# Shaping a nanobody interface on a Rhodococcus ester cyclase

The target is an ester cyclase from Rhodococcus, and the sequence used may cover just one domain of it.

Target: MTTAKKLTDEERIAIQRQVVKTHIDGESNQDYDTVKATFVADDRIYFDSSPGGIHFDGPAGINEWYIILDSVLPDLHIDVTHQYDTVGASVVEMTASGTHSADFAGVPASGRHITWEAIVVFVFDEEEPDKLITERAYWDNDALIKRMKGEEAPPLMGLLTNPRR

Starting nanobody: QVQLVETGGGLVQAGGSLRLSCAASGNVDSILFMGWYRQAPGKQRELVAAITGRGKAIYADSVQGRFTISRDNAKNAVYLQMNSLTPEDTAVYFCNAAKQAGSETLELERYWGQGTQVTVSS

Predicted structure:
């Protein structure tokens, strides 16, 4: 943006959708430099997760999150199933998959290819609306652990497996 | 129980290079990643670089392009090649290994070396 023009809501949402796509494509390509670049350069950035209340503060925390993610799922792939945008935030429903390649949650590395569902909230910076300030992730951790053990687990929600209307 | 032994610190002139080494022993089978942190006087300990067993590396912005982390899986060792050093790189450098804590969460058990001093003179 080379002008001082105030962005419309529609322009902000279009920017948000592109940033989310860049971020998720980066994660599916293990291109963590691209992923990190979608965050604002600010010590207040964080990643947060509902299972276990896991919280990673600042650029160092984000680095640790992605090195853990790569250790456990070095071939992580994400398919977006639905996306809902509002000014300043995007909510993404997704199917994630990868090979369980390191010990996780008391389950030794199994080599199983696993799939699970997640919901992720991407929150954008108010001063730099093309940059993320935080990412919050929600998934069914019990189902993930069962699948890592080779056990059957139900999907997160019927909506994700039975899209309607 | 993971033991970490660091070597390779020292005094170097600005623009110079050092190579740090760290070897892990003990129960090393479930290490998720190893890496290096540093702590300068009056500052908090900060992540410098980390590497997975497959060789995927990630760096703090302040060292990107100047430092290279590498790993020898047969020896359970990691190395930090530090080039183009400046006085701002002066710190105690700590080897770190992280294991999953055995809970149903992503909590980590962290193991630290004793630290090795790196001093960069102008």
């Amino acid at each position: 943006m080379t002008t001082a023009k105030k962005l419309t809501d529609e322009e902000r949402i279009a920017i948000q959708r592109q940033v989310v796509k860049t971020h998720i494509d980066g994660e599916s390509n293990q291109d963590y430099d691209t992923v990190k670049a979608t965050f604002v350069a600010d010590d207040r950035i964080y990643f947060d997760s509902s299972p276990g209340g896991i919280h990673f503060d600042g650029p160092a925390g984000i680095n640790e999150w992605y090195i853990i993610l790569d250790s456990v799922l070095p071939d992580l792939h994400i398919d977006v199933t639905h996306q809902y945008d509002t000014v300043g935030a995007s909510v993404v429903e997704m199917t994630a998959s990868g090979t369980h390649s390191a010990d996780f949650a008391g389950v030794p590395a199994s080599g199983r290819h696993i799939t699970w569902e997640a919901i992720v909230v991407f929150v954008f910076d108010e001063e730099e609306p093309d940059k993320l300030i935080t990412e919050r992730a929600y998934w069914d951790n019990d189902a993930l652990i069962k699948r890592m053990k080779g056990e059957e687990a139900p999907p997160l929600m019927g909506l994700l497996t039975n899209p309607r209307r | 129980q993971v033991q970490l032994v660091e070597t390779g610190g020292g005094l170097v002139q600005a623009g110079g290079s050092l190579r740090l080494s760290c070897a892990a022993s003990g129960n090393v089978d479930s290490i998720l990643f190893m890496g290096w942190y540093r702590q300068a006087p009056g500052k908090q300990r900060e992540l410098v670089a980390a590497i997975t067993g497959r060789g995927k590396a990630i760096y703090a912005d302040s060292v990107q392009g100047r430092f290279t982390i590498s790993r020898d899986n047969a020896k359970n060792a990691v190395y930090l090649q530090m080039n183009s050093l400046t006085p701002e790189d002066t710190a105690v450098y700590f080897c770190n290994a992280a294991k999953q804590a055995g809970s149903e969460t992503l909590e980590l058990e962290r193991y630290w070396g004793q630290g090795t001093q790196v001093t960069v003179s102008s």

The site centres on a target helix bearing Asn63, Glu64, Ile67, Ile68, Asp70 and Ser71. Nearby lie strand residues Ile54 and Phe56 and a loop running from Ser101 to Gly106. Numbering is sequential along each chain, with no antibody scheme applied.

All structures and outcomes here are computed, and none has been checked by experiment. Each variant is made from the running best and compared with it. Mutations always belong to the nanobody.

## The CDR loops around the helix

Leu32Tyr/Glu104Asp makes the nanobody much less likely to bind, by the model. In CDR1, Leu32 rests against target Ser71 and hydrogen-bonds to it through its backbone. Tyrosine gives this up for contacts with target Ile68 and Asp103. In CDR3, Glu104 touches target Ile145 and makes a backbone hydrogen bond to target Asn141, whereas the shorter aspartate holds no lasting contact. Either mutation could be responsible.

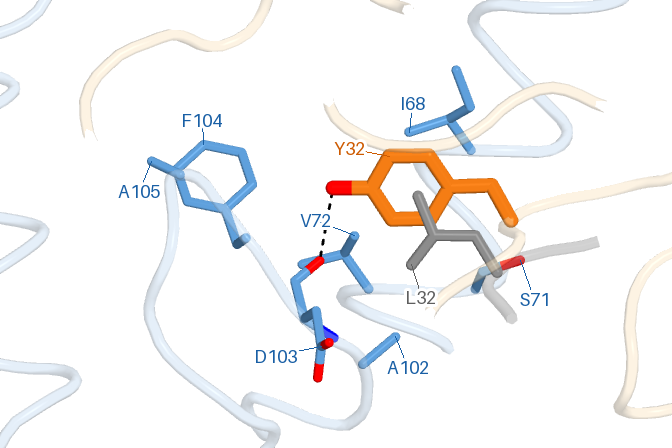
Leu32Tyr near target Ile68, Ser71 and Asp103, with the old side chain in gray, the new one in orange and target residues in blue. Dashes in these pictures mark polar contacts in a single prediction; only those that persist from model to model count as bonds in the text.

With Ser30Gly, the model finds binding more likely, and this variant becomes the running best. Ser30 in CDR1 lies against target Asp103, which glycine only grazes. The contacts do not explain the gain, though glycine's backbone freedom may help the loop settle.

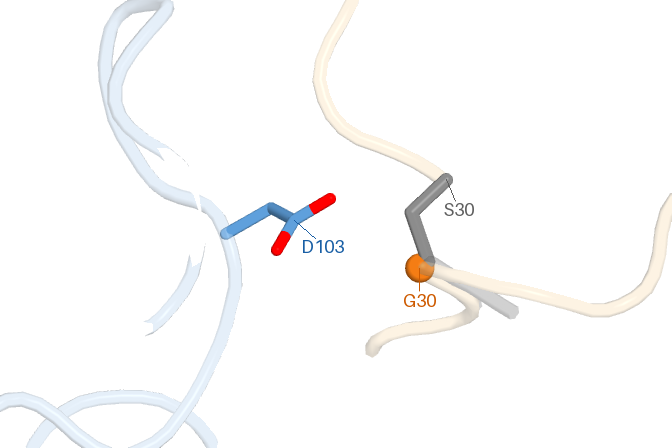
Ser30Gly beside target Asp103.

Lys56Tyr is predicted to be far less likely to bind. Lys56 in CDR2 reaches past target Tyr32 and Asp70 to hydrogen-bond with the backbone of target Gln30. The ring keeps the first two neighbours and adds target Ile67, but loses that bond and the positive charge. Nanobody Phe33, Leu47 and Ala50 also lose contacts with the helix, suggesting that the bulkier group disturbs the wider fit.

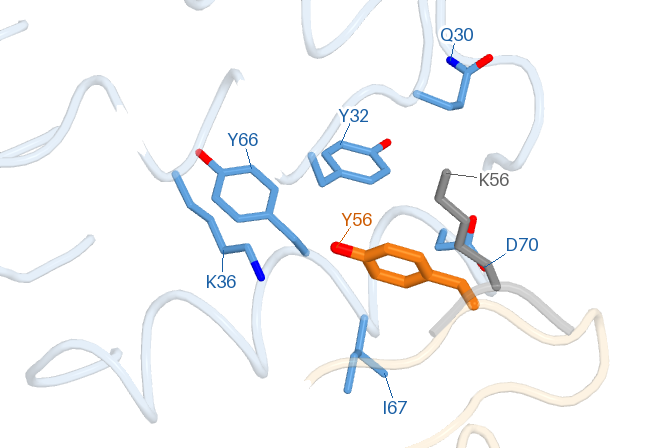
Lys56Tyr among target Gln30, Tyr32, Ile67 and Asp70.

## The hydrophobic surface and its polar rim

Thr52His/Leu106Gln leaves binding much less likely in the model. Thr52 in CDR2 sits against target Ile67 and Ser71, while Leu106 in CDR3 nestles among target Ile54, Phe56, Trp65 and Phe104. The variant cannot be placed reliably, so its contacts are unknown. Histidine may crowd the helix, and glutamine's polar amide is probably a poor match for a hydrophobic pocket.

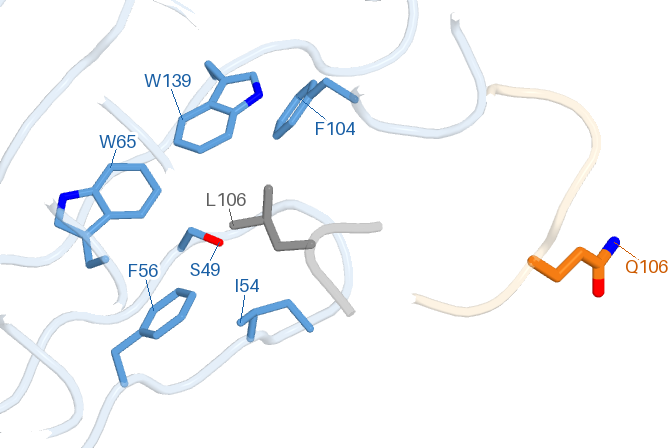
Leu106Gln, laid onto the earlier design's pose, with target Ile54, Phe56, Trp65 and Phe104.

Phe33Leu/Ala50Phe is also far less likely to bind, according to the model. Phe33 in CDR1 covers target Ile67 and Ile68, and Ala50 in CDR2 meets the same Ile67. Again, no dependable pose emerges. Both positions remain hydrophobic, so the likely trouble is shape: less coverage at one, too much bulk at the other, or both.

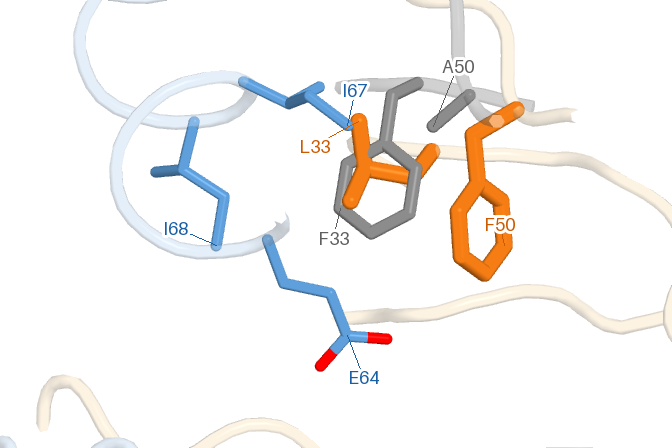
Phe33Leu/Ala50Phe near target Glu64, Ile67 and Ile68.

For Lys56Glu, the predicted likelihood of binding falls. Glutamate touches target Asp70 and Ser71 but loses the bond to the backbone of target Gln30. It also sets a negative charge beside Asp70, so repulsion plausibly adds to the cost.

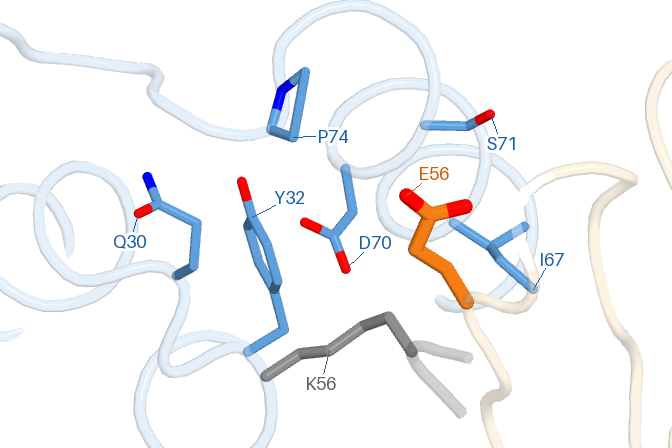
Lys56Glu near target Gln30, Asp70 and Ser71.

## The CDR3 pocket and the helix face

By the model, Leu106Phe/Glu107Arg is more likely to bind, and both mutations are carried forward. Phe106 keeps leucine's contacts with target Ile54, Phe56 and Phe104, exchanges Trp65 for Ile68, and adds a backbone-to-backbone hydrogen bond with target Gly52. Glu107 only brushes target Ile54, and arginine finds no consistent partner. The contacts point toward the ring filling the pocket better, but the charge reversal might also help on this acidic target, and neither is tested alone.

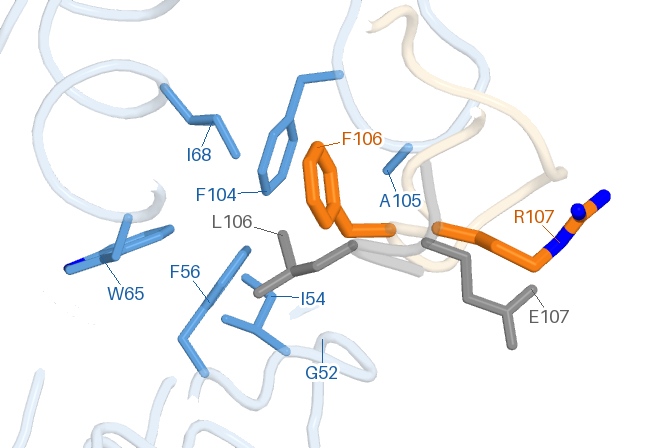
Leu106Phe/Glu107Arg with target Gly52, Ile54, Phe56, Ile68 and Phe104.

Leu32Phe/Ile58Thr sharply lowers the modelled chance of binding. Phe32 touches target Ile68 and Val72 but lacks leucine's backbone bond to target Ser71. In CDR2, Ile58 lies across target Lys36, Asn63 and Ile67, and threonine stays by Ile67 while hydrogen-bonding to the other two. New salt bridges appear elsewhere, yet nanobody Ala50 and Thr52 lose their hold on the helix. Added polar bonds apparently cannot make up for the looser fit.

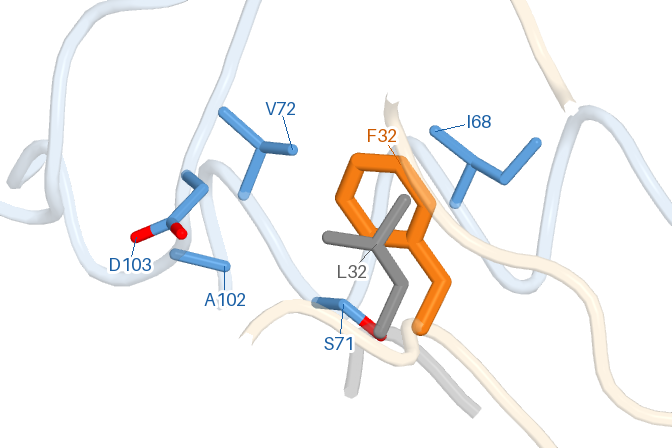
Leu32Phe near target Ile68, Ser71 and Val72.

The model rates Tyr59Gln/Gln100Val much less likely to bind. The backbone of Tyr59 in CDR2 hydrogen-bonds to target Lys36 and Asn63. Glutamine keeps neither bond, perhaps because the ring helps position that backbone. In CDR3, Gln100 lies along target Asp103 to Ala105 and bonds to the backbone of target Ala105 and Gly106. Valine, with no polar side-chain group, retains only a contact with target Phe104. Both ends of the interface lose anchors together.

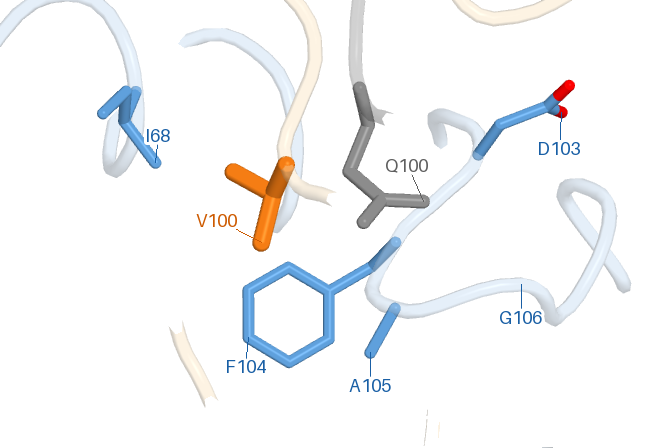
Gln100Val beside target Asp103, Phe104, Ala105 and Gly106.

## Hydrogen bonds around the helix and loop

Lys56Leu is less likely to bind, by the model. Leucine still touches target Tyr32 and Asp70 but cannot bond to the backbone of target Gln30. Nearby, nanobody Arg54 loses its bonds to the backbone of target Asp70 and Ser71. Aromatic, acidic and aliphatic replacements all forfeit the Gln30 bond, which suggests that lysine's long reach and charged tip matter here.

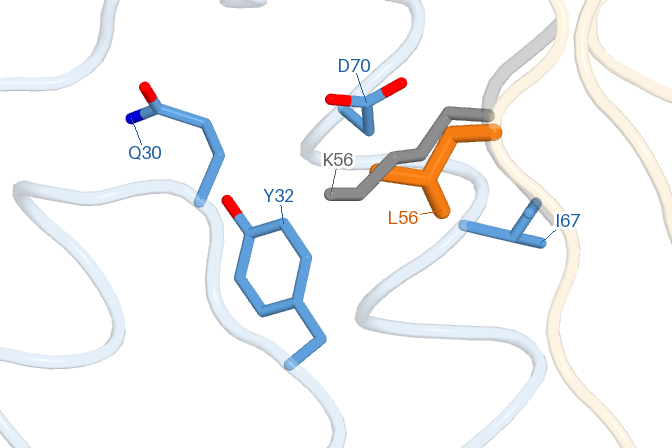
Lys56Leu near target Gln30, Tyr32 and Asp70.

Leu32Ile/Gln100Met reduces the computed likelihood of binding. Isoleucine preserves the backbone bond to target Ser71 but no longer touches target Ile68. Methionine stays against target Asp103 and Phe104 while losing glutamine's bonds to the loop backbone, and nanobody Arg54 again loses its hydrogen bonds. Similar size seems insufficient when branching or polarity changes, although the two effects cannot be separated.

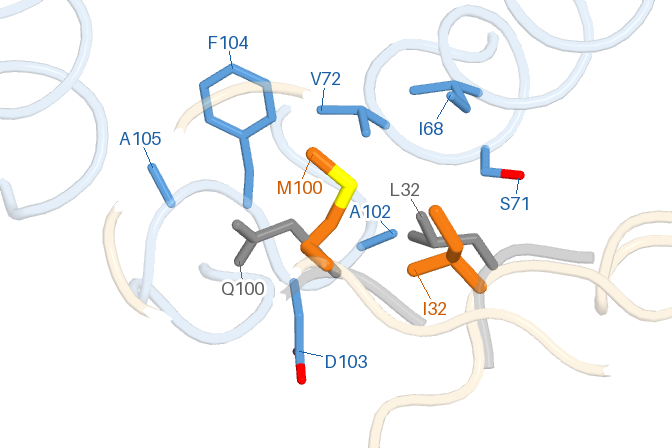
Leu32Ile/Gln100Met with target Ile68, Ser71, Asp103, Phe104 and Ala105.

With Phe33Gln/Tyr59Ser, binding becomes far less likely in the prediction. Gln33 reaches target Ile67 but not Ile68, and Ser59 lacks tyrosine's backbone bonds to target Lys36 and Asn63. The pose shifts, breaking the framework contacts of nanobody Tyr37 with target Glu64 and nanobody Leu47 with target Asn63. One or both rings probably help seat the nanobody on the helix.

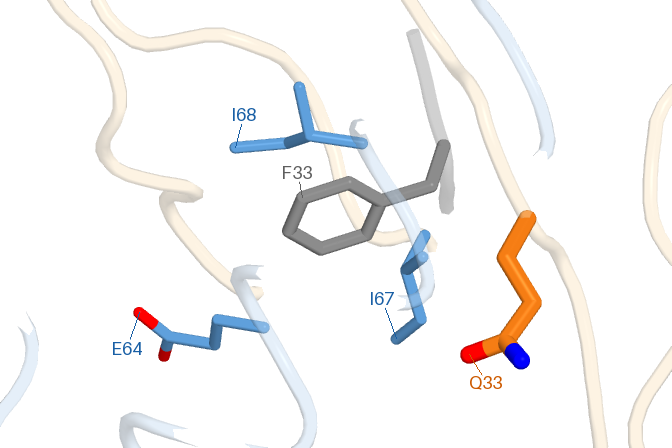
Phe33Gln beside target Glu64, Ile67 and Ile68.

## CDR3 and CDR1 near the target loops

Gln100Ser/Thr105Arg is more likely to bind in the model and takes over as the running best. Though smaller than glutamine, Ser100 still touches target Asp103 and Phe104 and bonds to the backbone of target Ala105, giving up the bond to Gly106. Thr105 only skims the target, whereas arginine lies against target Gly52 and hydrogen-bonds to the backbone of target Ser50 and Pro51. Its reach toward those carbonyls is a plausible benefit, but the gain belongs to the pair.

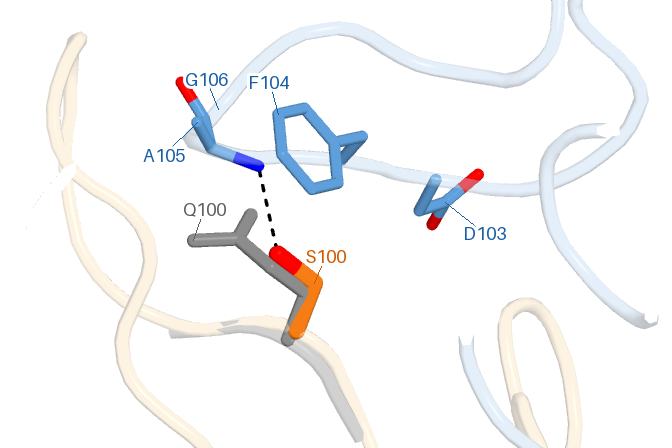
Gln100Ser beside target Asp103, Phe104, Ala105 and Gly106.

Gly102Ile is about as likely to bind as the running best, by the model, and is not kept. Gly102 in CDR3 makes a backbone-to-backbone bond with target Gly106, which isoleucine hardly meets. Nanobody Ala101 takes over that bond, while nanobody Glu104 loses backbone bonds but also moves away from the like charge of target Asp142. The loop seems to rearrange at little net cost.

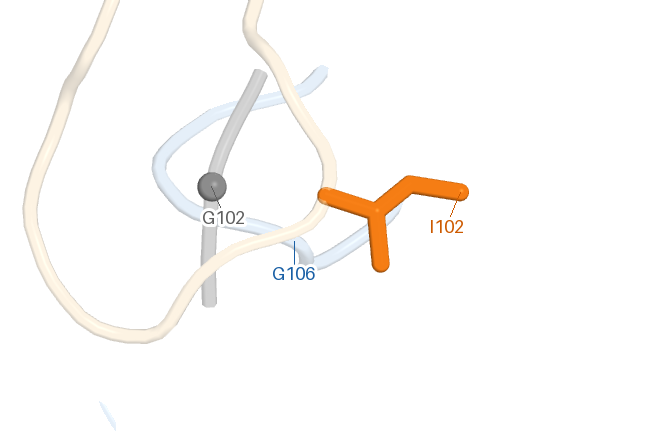
Gly102Ile beside target Gly106.

Ser100Asn/Arg105Lys leaves the predicted chance of binding essentially unchanged, so the running best stays. Asparagine trades serine's bond with the backbone of target Ala105 for one with target Asp103. Lysine lies along target Gly52 and Gly53 without arginine's bonds to target Ser50 and Pro51. Those particular bonds therefore look dispensable, and polarity at nanobody position 100 with a long, positive side chain at 105 may be enough.

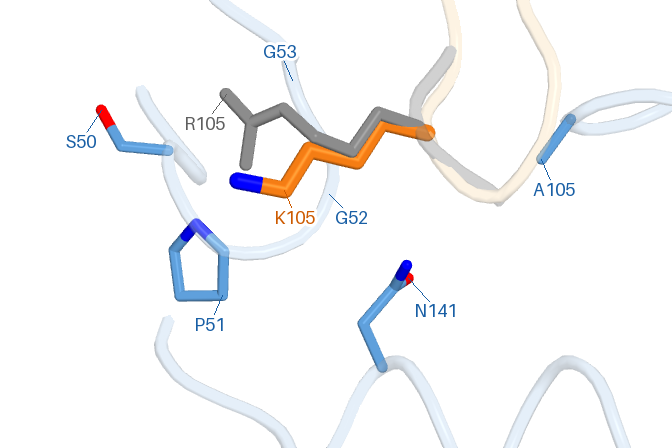
Arg105Lys near target Ser50, Pro51, Gly52 and Gly53.

Leu32Phe/Ser103Val comes out much less likely to bind in the model. Phe32 contacts target Ile68, Val72 and Ala102 but again loses the backbone bond to target Ser71, while nanobody Ala50, Thr52 and Lys56 lose contacts too. At position 103 in CDR3, serine and valine both make only glancing contact with the target loop. The ring is the likelier cause, since every variant with an aromatic residue at 32 fares similarly, though each carries a second mutation.

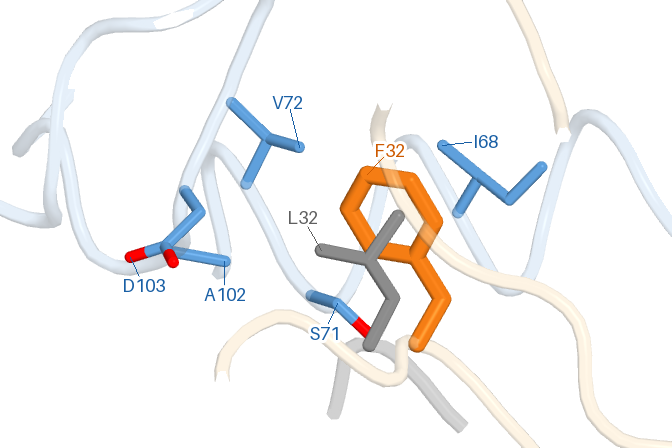
Leu32Phe near target Ile68, Ser71, Val72 and Ala102.

## The complete interface

The best design overall carries Ser30Gly/Gln100Ser/Thr105Arg/Leu106Phe/Glu107Arg. By the model, it is far more likely to bind than the starting nanobody, and its interface is predicted with confidence.

Final nanobody: QVQLVETGGGLVQAGGSLRLSCAASGNVDGILFMGWYRQAPGKQRELVAAITGRGKAIYADSVQGRFTISRDNAKNAVYLQMNSLTPEDTAVYFCNAAKSAGSERFRLERYWGQGTQVTVSS

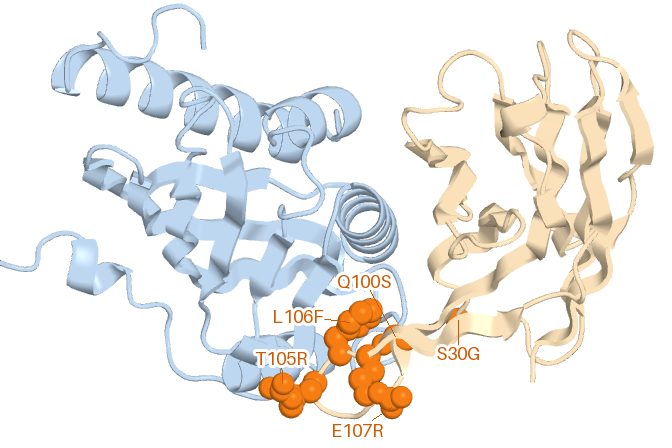
The whole final complex, with the target in pale blue, the nanobody in pale orange and side chains that differ from the start as orange spheres.

## What this target wants from a binder

The predictions favor a close hydrophobic fit over target Ile67 and Ile68. The nanobody supplies it with Leu32, aromatic Phe33, compact Ala50 and Thr52, Ile58 and Leu108. They also favor a large hydrophobic residue at nanobody position 106, with phenylalanine, introduced alongside Arg107, occupying the pocket of target Ile54, Phe56 and Phe104.

Around this core, the favored design has polar anchors. Nanobody Lys56 reaches the backbone of target Gln30, Arg54 bonds to the helix backbone, Tyr59 holds target Lys36 and Asn63 through its own backbone, and Tyr37 and Arg110 engage target Glu64. Glycine suits nanobody position 30, serine or asparagine suits 100, and arginine or lysine suits 105, while 102 tolerates more bulk.

The clearest thing to avoid is replacing nanobody Lys56, where every substitution tried lowers the predicted likelihood of binding. Paired mutations also argue, less directly, against rings at nanobody position 32, extra bulk at 50 or 52, loss of the rings at 33 or 59, a nonpolar residue at 100 and a polar one at 106.